Engineer: The target is small ribosomal subunit protein uS8.

Target sequence: MMHDPLSDAMVNIQNYSSNGKSECTILVASNMLKSLLEVFKSKGYIADFKEVENRKGGSFQVSLLGKISKCGVIKPRFPVQVSDIEKYERRYLPAKGVGHIILSTSQGILTHEEAYEKKIGGVLLAYIY

Starting minibinder, 63 residues: DSEMFKGLTLADYIRVAKAYRNFLKFAKENPELFDEYYVKEVEESEREFLRAMRRYLRRKGLL

Co-folded model of the target and the binder:
Amino acid sequence: MMHDPLSDAMVNIQNYSSNGKSECTILVASNMLKSLLEVFKSKGYIADFKEVENRKGGSFQVSLLGKISKCGVIKPRFPVQVSDIEKYERRYLPAKGVGHIILSTSQGILTHEEAYEKKIGGVLLAYIY
Amino acid sequence: DSEMFKGLTLADYIRVAKAYRNFLKFAKENPELFDEYYVKEVEESEREFLRAMRRYLRRKGLL
């Protein structure tokens, strides 16, 4: 059975946001998903999230703001240099300066702006706007 | 895929291969940052893309 918890979580977040819901429960918790949610919070796309432990493993409860137009994972998992990031901004984001490309890097999970500042590339992970 | 490989050189192939290798080494050394399933997915992507890139370069006579 093939599973991609990050993709499932992004679909859930987008669906709940699109339906005007104020909360979204993600039933599979992970450290990477936690890192993505921290980025979403820091960029103002969600109000907050908390991890809820239970007998079935952890979950996240996400407080939505109605500010997410779209989010998703980027596949395939392909490494890019800093100089290549602009074309993925054009492909996935609606306008210059709107939204974020998120990368998996040797310094953790970063937005494309942080990757530019640190002058490092990484593996394409996700987008949000 | 063919649009992604347009203008691909052997040097580009080597750069991508090193980028995958360096990231995967870091990720495996830091399992608290990157989930095991994600690392396996990147490994599969590595195999698929390097194979496709080698195939492209051989067809162009660059490998």

Where does the binder sit?

Analyst: All structures and binding effects here are computed predictions, with no experimental measurement behind them. The binder's two helices lie across the target loop from Lys75 to Gln81 and the neighboring strand residues Ser104, Val123 and Leu125, reaching Pro5, Leu6 and Met32 on the target's helices.

Engineer: What happens with F26I/F49H, one mutation in each binder helix?

Analyst: The pair is predicted to strengthen binding. In helix 1, Ile26 rests against target Ser106 as the phenylalanine did. In helix 2, His49 gives up Phe49's contacts with target Pro76 and Phe78, while binder Met4 settles against target Pro76, Tyr88 and Leu124. That hydrophobic packing may help, but this variant cannot separate the two mutations. It becomes the best design so far.

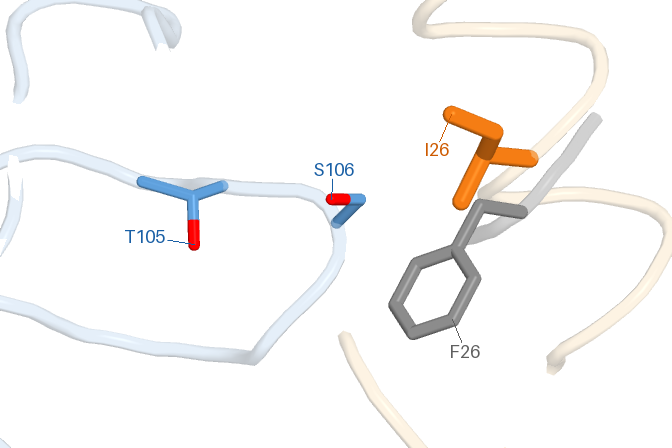
F26I beside target Thr105 and Ser106, with the old side chain gray, the new one orange and target residues blue. Each close-up shows one of several predicted models, with close polar atoms joined by dashes; a bond that most other predictions lack is treated as absent in the text.

Engineer: And adding E41S, in helix 2?

Analyst: Predicted binding is about the same. Glu41 forms salt bridges with target Lys75 and Arg77 but sits near the negative Asp4. Serine hydrogen-bonds to Arg77, so lost attraction and relieved repulsion may cancel. The mutation is not kept.

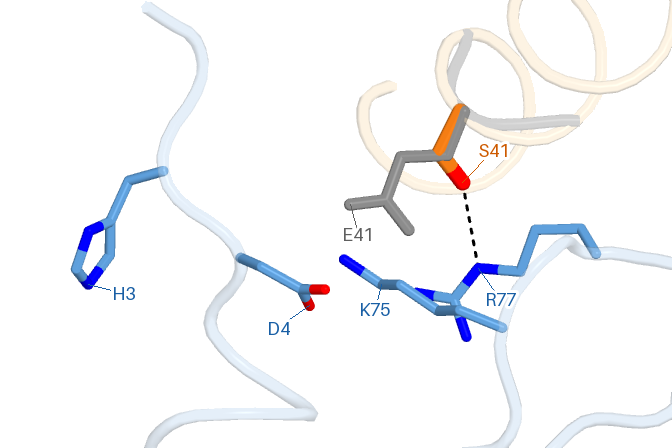
E41S with target Asp4, Lys75 and Arg77.

Engineer: What about S45F, one turn along that helix?

Analyst: It is predicted to weaken binding greatly. Ser45 hydrogen-bonds to the backbone of target Arg77. Phenylalanine touches target Pro76, Arg77 and Phe78 but cannot make that bond, and binder Met4 loses packing. A small polar side chain seems to fit better here, so serine stays.

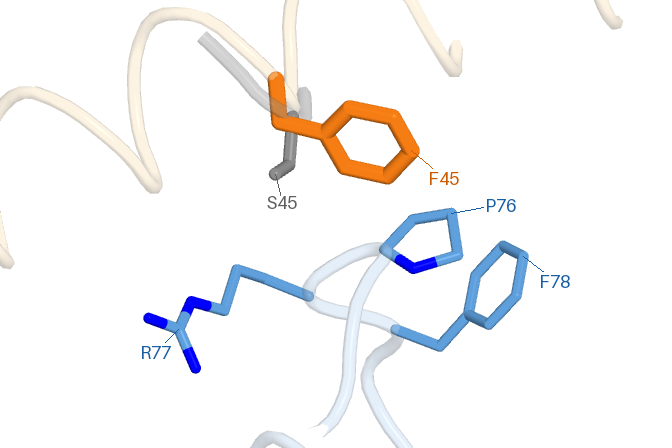
S45F with target Pro76, Arg77 and Phe78.

Engineer: How does M4W fare, in the binder's opening loop?

Analyst: It leaves predicted binding essentially unchanged. Like methionine, tryptophan contacts target Pro76, Phe78, Tyr88 and Leu124, though it trades Tyr92 for Ile74 and Lys75. Binder Phe5 also loses target Phe78. The patch appears to accept the larger ring without net benefit, and Met4 remains.

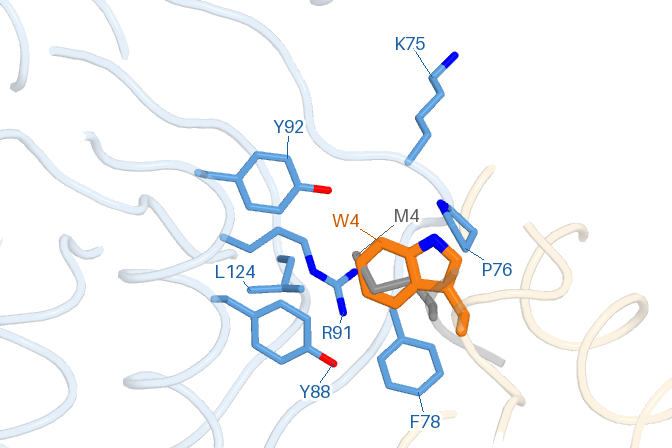
M4W among target Pro76, Phe78, Tyr88, Tyr92 and Leu124.

Engineer: And M4I/V16Y, changing that loop and helix 1?

Analyst: Together they are predicted to weaken binding sharply, and both are dropped. The shorter, branched Ile4 has no lasting hold on the target. Val16 touches target Phe78 and Pro79, whereas Tyr16 keeps only Pro79, and binder Tyr20 loses its hydrogen bond to the target's Arg77 backbone. Either mutation could be responsible.

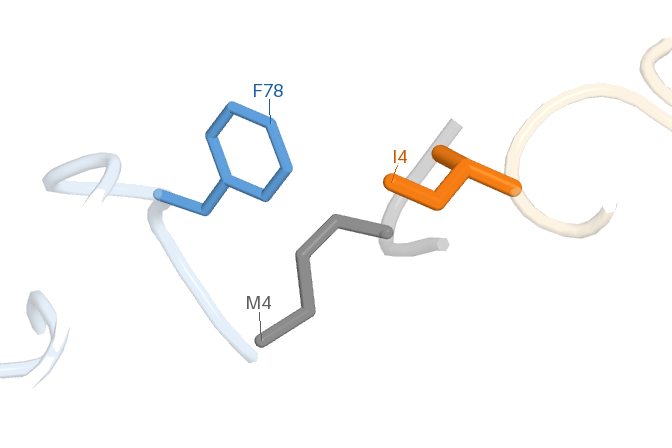
M4I near target Phe78, with the old binder laid onto the new pose.

Engineer: What does M4E/F23I do?

Analyst: Predicted binding weakens greatly, so neither is kept. Glu4 exchanges methionine's broad packing for a hydrogen bond to target Tyr88 and a salt bridge to Arg91. In helix 1, Ile23 retains target Val123 but shifts from Ser104 to Thr105. The polar bonds may not repay the lost nonpolar burial, although removing Phe23's ring could also matter.

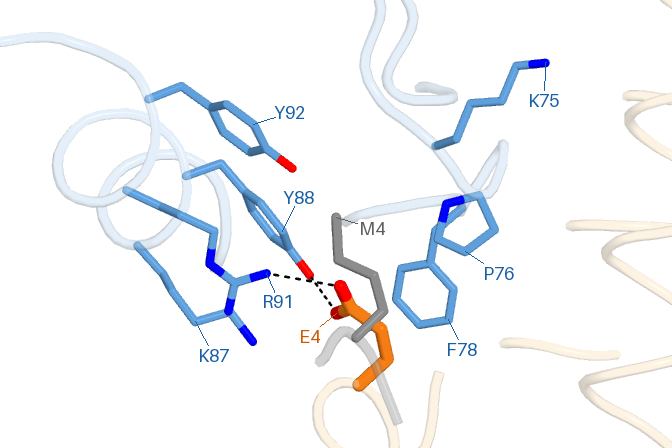
M4E with target Pro76, Phe78, Tyr88 and Arg91.

Engineer: How about R15P/Y37F, in helices 1 and 2 respectively?

Analyst: This variant is predicted to weaken binding substantially and is set aside. Arg15 hydrogen-bonds to target Gln81, which proline only grazes. Phe37 keeps tyrosine's contacts with target Pro5 and Leu6 and adds Asp4, while binder Met4 loses packing. Proline lacks a backbone NH and may disturb the helix, but its effect is not isolated.

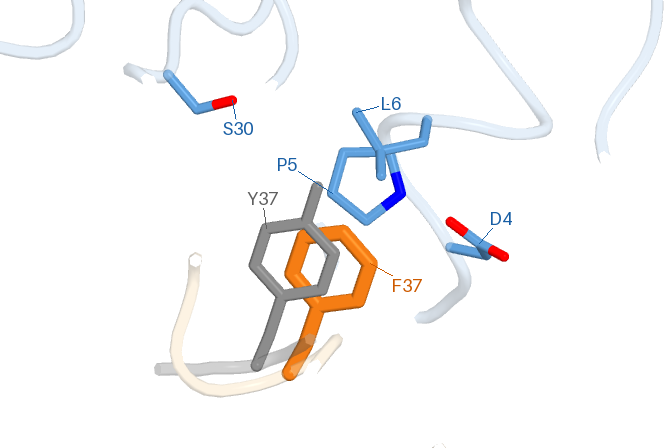
Y37F with target Asp4, Pro5, Leu6 and Ser30.

Engineer: And A19I/E41I, again one in each helix?

Analyst: They are predicted to weaken binding severely and are discarded. Ala19 lies against target Pro79, and Glu41 pairs with target Lys75 and Arg77. Isoleucine might crowd the first spot or suit the charged one poorly, but the variant has no reliable modelled placement, so contacts cannot settle it.

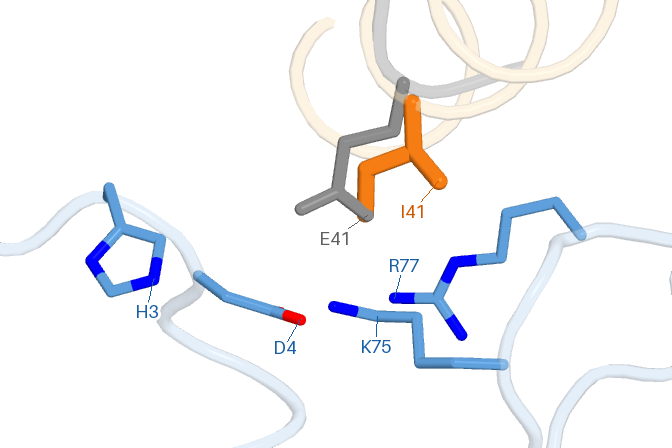
E41I laid onto the earlier design's pose, near target Asp4, Lys75 and Arg77.

Engineer: What about L33I/E41S, which includes the loop between the binder's helices?

Analyst: This combination is predicted to strengthen binding and becomes the best design so far. Ser41 again replaces the salt bridges with a hydrogen bond to target Arg77. Ile33, like leucine, only brushes target Met32 and Gly108. Elsewhere, binder Phe23 gains target Thr105, and binder Glu32 and Tyr37 gain hydrogen bonds to target Asn31 and His3, while binder Asp35 loses one to Ser30. Since E41S alone is neutral, L33I seems to matter, alone or with serine, perhaps by adjusting the loop.

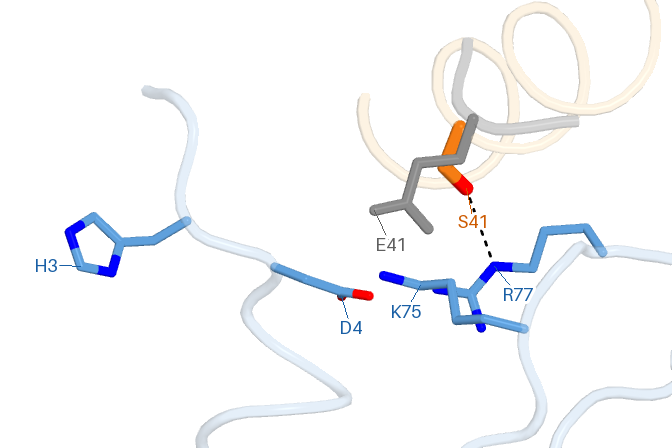
E41S beside target His3, Asp4, Lys75 and Arg77.

Engineer: From there, what does F5V/Y38M do?

Analyst: It is predicted to weaken binding greatly and is not carried forward. In the opening loop, Val5 loses Phe5's contact with target Phe78. In helix 2, Tyr38 contacts target Met32, Arg77 and Leu125 and hydrogen-bonds to Ser104. Methionine touches target Met32, Ser104 and Val123 but lacks the hydroxyl. Losing either aromatic side chain could explain the drop.

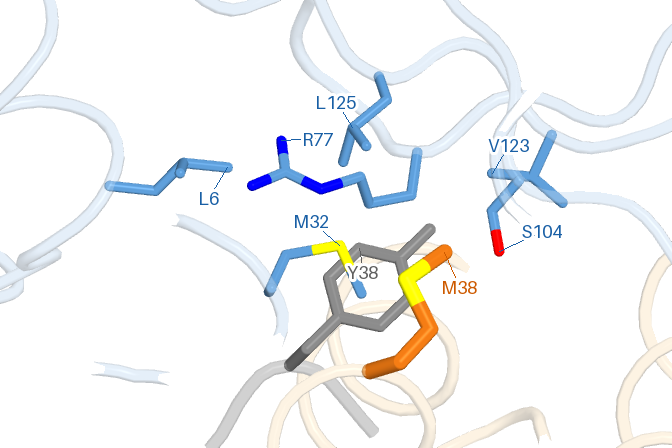
Y38M among target Met32, Arg77, Ser104, Val123 and Leu125.

Engineer: And V16Y/V42Y, a tyrosine in each helix?

Analyst: Predicted binding weakens sharply, so both valines stay. Tyr16 keeps target Phe78 but loses Pro79. Tyr42 retains target Arg77 and adds Val123, while binder Ser41 loses its bond to Arg77. Both variants containing V16Y fare badly, which suggests limited room there, though neither tests it alone.

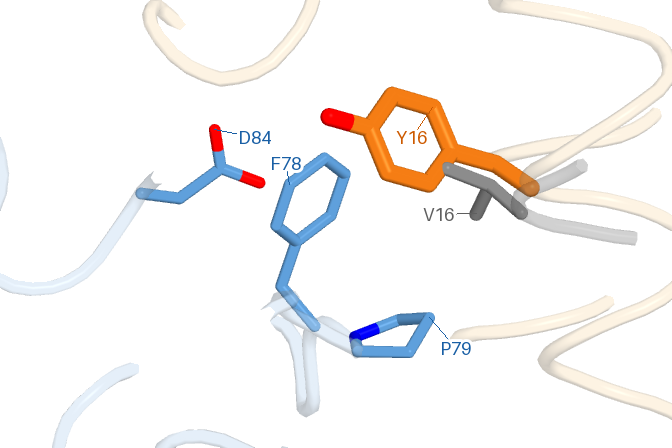
V16Y with target Phe78, Pro79 and Asp84.

Engineer: What about D1V/F34T, at the binder's tip and in its connecting loop?

Analyst: The pair is predicted to weaken binding and is dropped. Asp1 hardly reaches the target, and Val1 makes no stable contact. Phe34 lies against target Met32, Ser104 and Ile109, whereas threonine merely skims Asn31 and Met32. The missing ring is the likelier cause, and new hydrogen bonds from binder Asp35 apparently do not compensate.

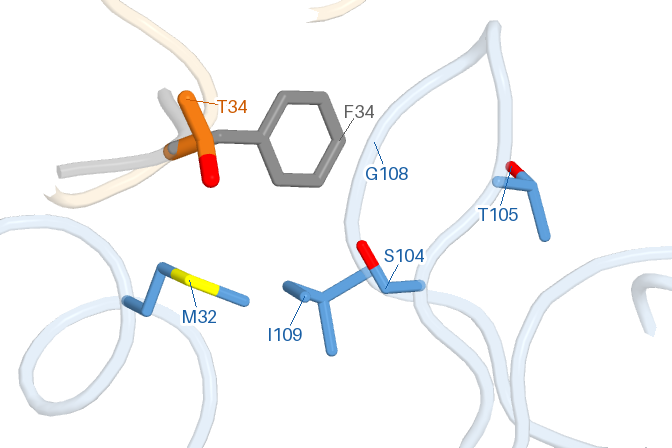
F34T with target Met32, Ser104, Gly108 and Ile109.

Engineer: How does M4F compare?

Analyst: There is no appreciable change in predicted binding. Phenylalanine covers the same target residues as methionine: Pro76, Phe78, Tyr88 and Leu124. As with tryptophan, another large hydrophobic side chain seems able to do the same job. The best design so far retains Met4.

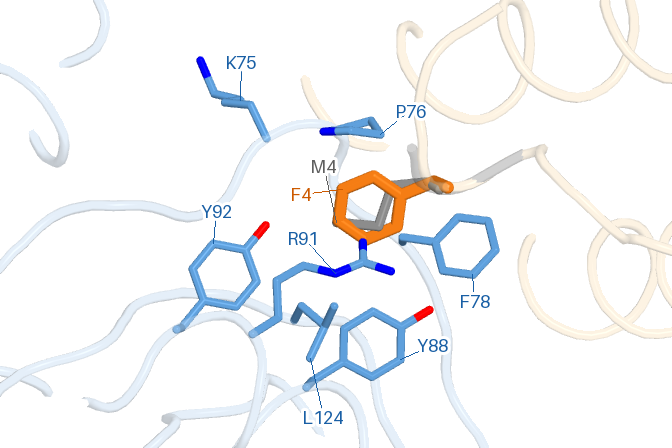
M4F among target Pro76, Phe78, Tyr88 and Leu124.

Engineer: And E3Y/D35L, replacing an acidic residue in each of those binder loops?

Analyst: These are predicted to weaken binding severely, and neither is kept. Beforehand, Glu3 has only a glancing contact with target Arg91, and Asp35 leans on target Met32. The variant cannot be placed with confidence, so its new contacts and the cause are unknown.

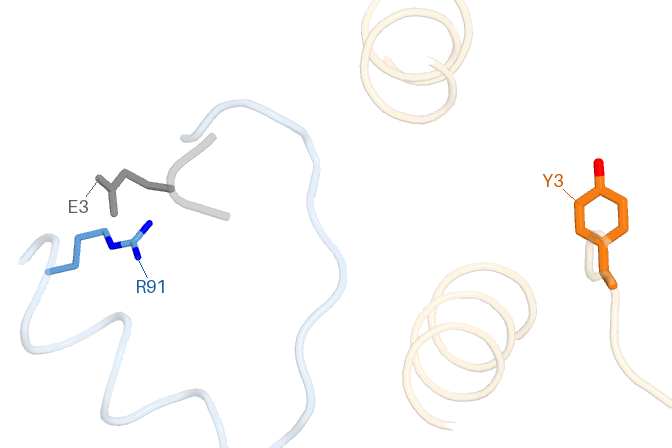
E3Y laid onto the earlier design's pose, near target Arg91.

Engineer: What happens with H49F, returning to the starting residue in helix 2?

Analyst: It is predicted to strengthen binding and is carried forward. His49 has no persistent target contact, while phenylalanine meets target Phe78, probably adding favorable packing between the rings. This suggests that the earlier F26I/F49H gain comes from Ile26, although the surrounding sequence differs.

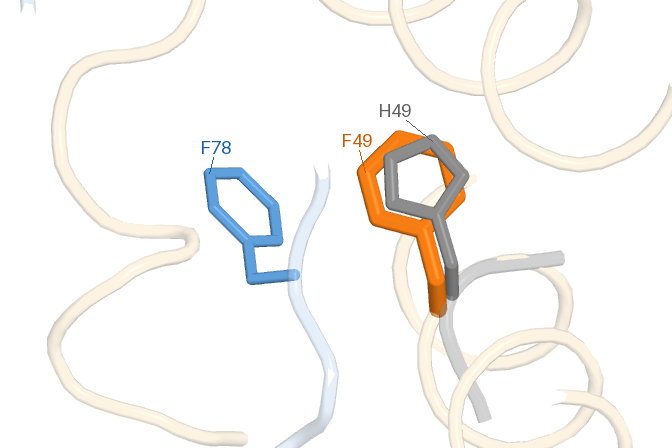
H49F beside target Phe78.

Engineer: And K6E/K40E, in the opening loop and helix 2?

Analyst: The two charge reversals are predicted to weaken binding greatly, so the lysines stay. Neither position holds a target contact before or after, yet binder Ser2 loses target Pro76, and binder Met4 loses Pro76 and Phe78. The altered charge may shift the opening loop, but direct contacts do not explain the result.

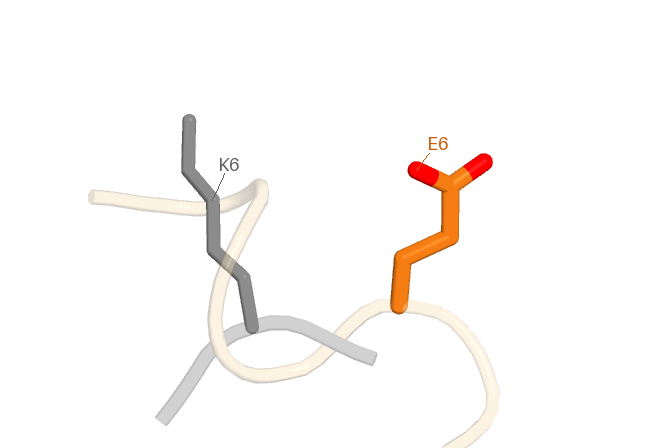
K6E with the old binder laid onto the new pose and no target residue close enough to draw.

Engineer: Which design is best overall?

Analyst: The one carrying F26I/L33I/E41S relative to the start. It is predicted to bind far more strongly than the starting design, with a confidently modelled interface.

Its sequence: DSEMFKGLTLADYIRVAKAYRNFLKIAKENPEIFDEYYVKSVEESEREFLRAMRRYLRRKGLL

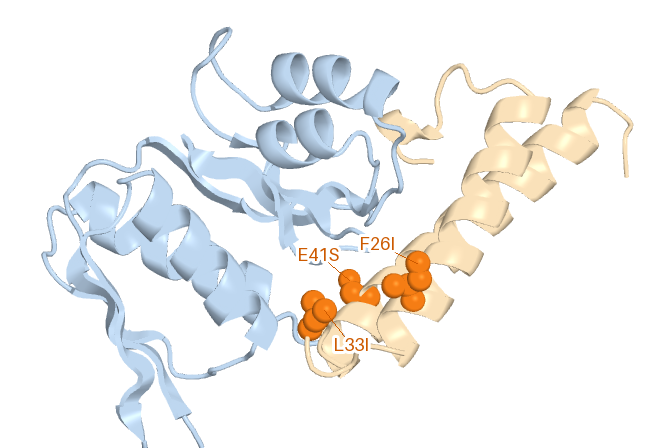
The whole final complex, with the target pale blue, the binder pale orange and side chains that differ from the start as orange spheres.

Engineer: What does this target want from a binder?

Analyst: The predictions favor hydrophobic cover around target Pro76, Phe78 and Pro79. That means a large nonpolar side chain at binder position 4, where methionine, phenylalanine and tryptophan are comparable, and phenylalanine at 49. Around target Arg77, they favor hydroxyl groups: binder Tyr20 and Ser45 bond to its backbone, and Ser41 also bonds to it, though that serine alone is no better than glutamate.

Paired mutations give less certain support to binder Phe5, compact Val16, Ala19 and Val42, and Arg15 facing target Gln81. The same holds for the binder's aromatic Phe23, Phe34 and Tyr38 around target Met32, Ser104 and Val123, and for its Ile26 and Ile33.

The predictions disfavor a bulky ring at 45 most directly. They also caution against enlarging the compact positions, putting proline in helix 1, placing a short or charged residue at 4, and reversing the charges at 6 and 40, even though those two lie outside the interface.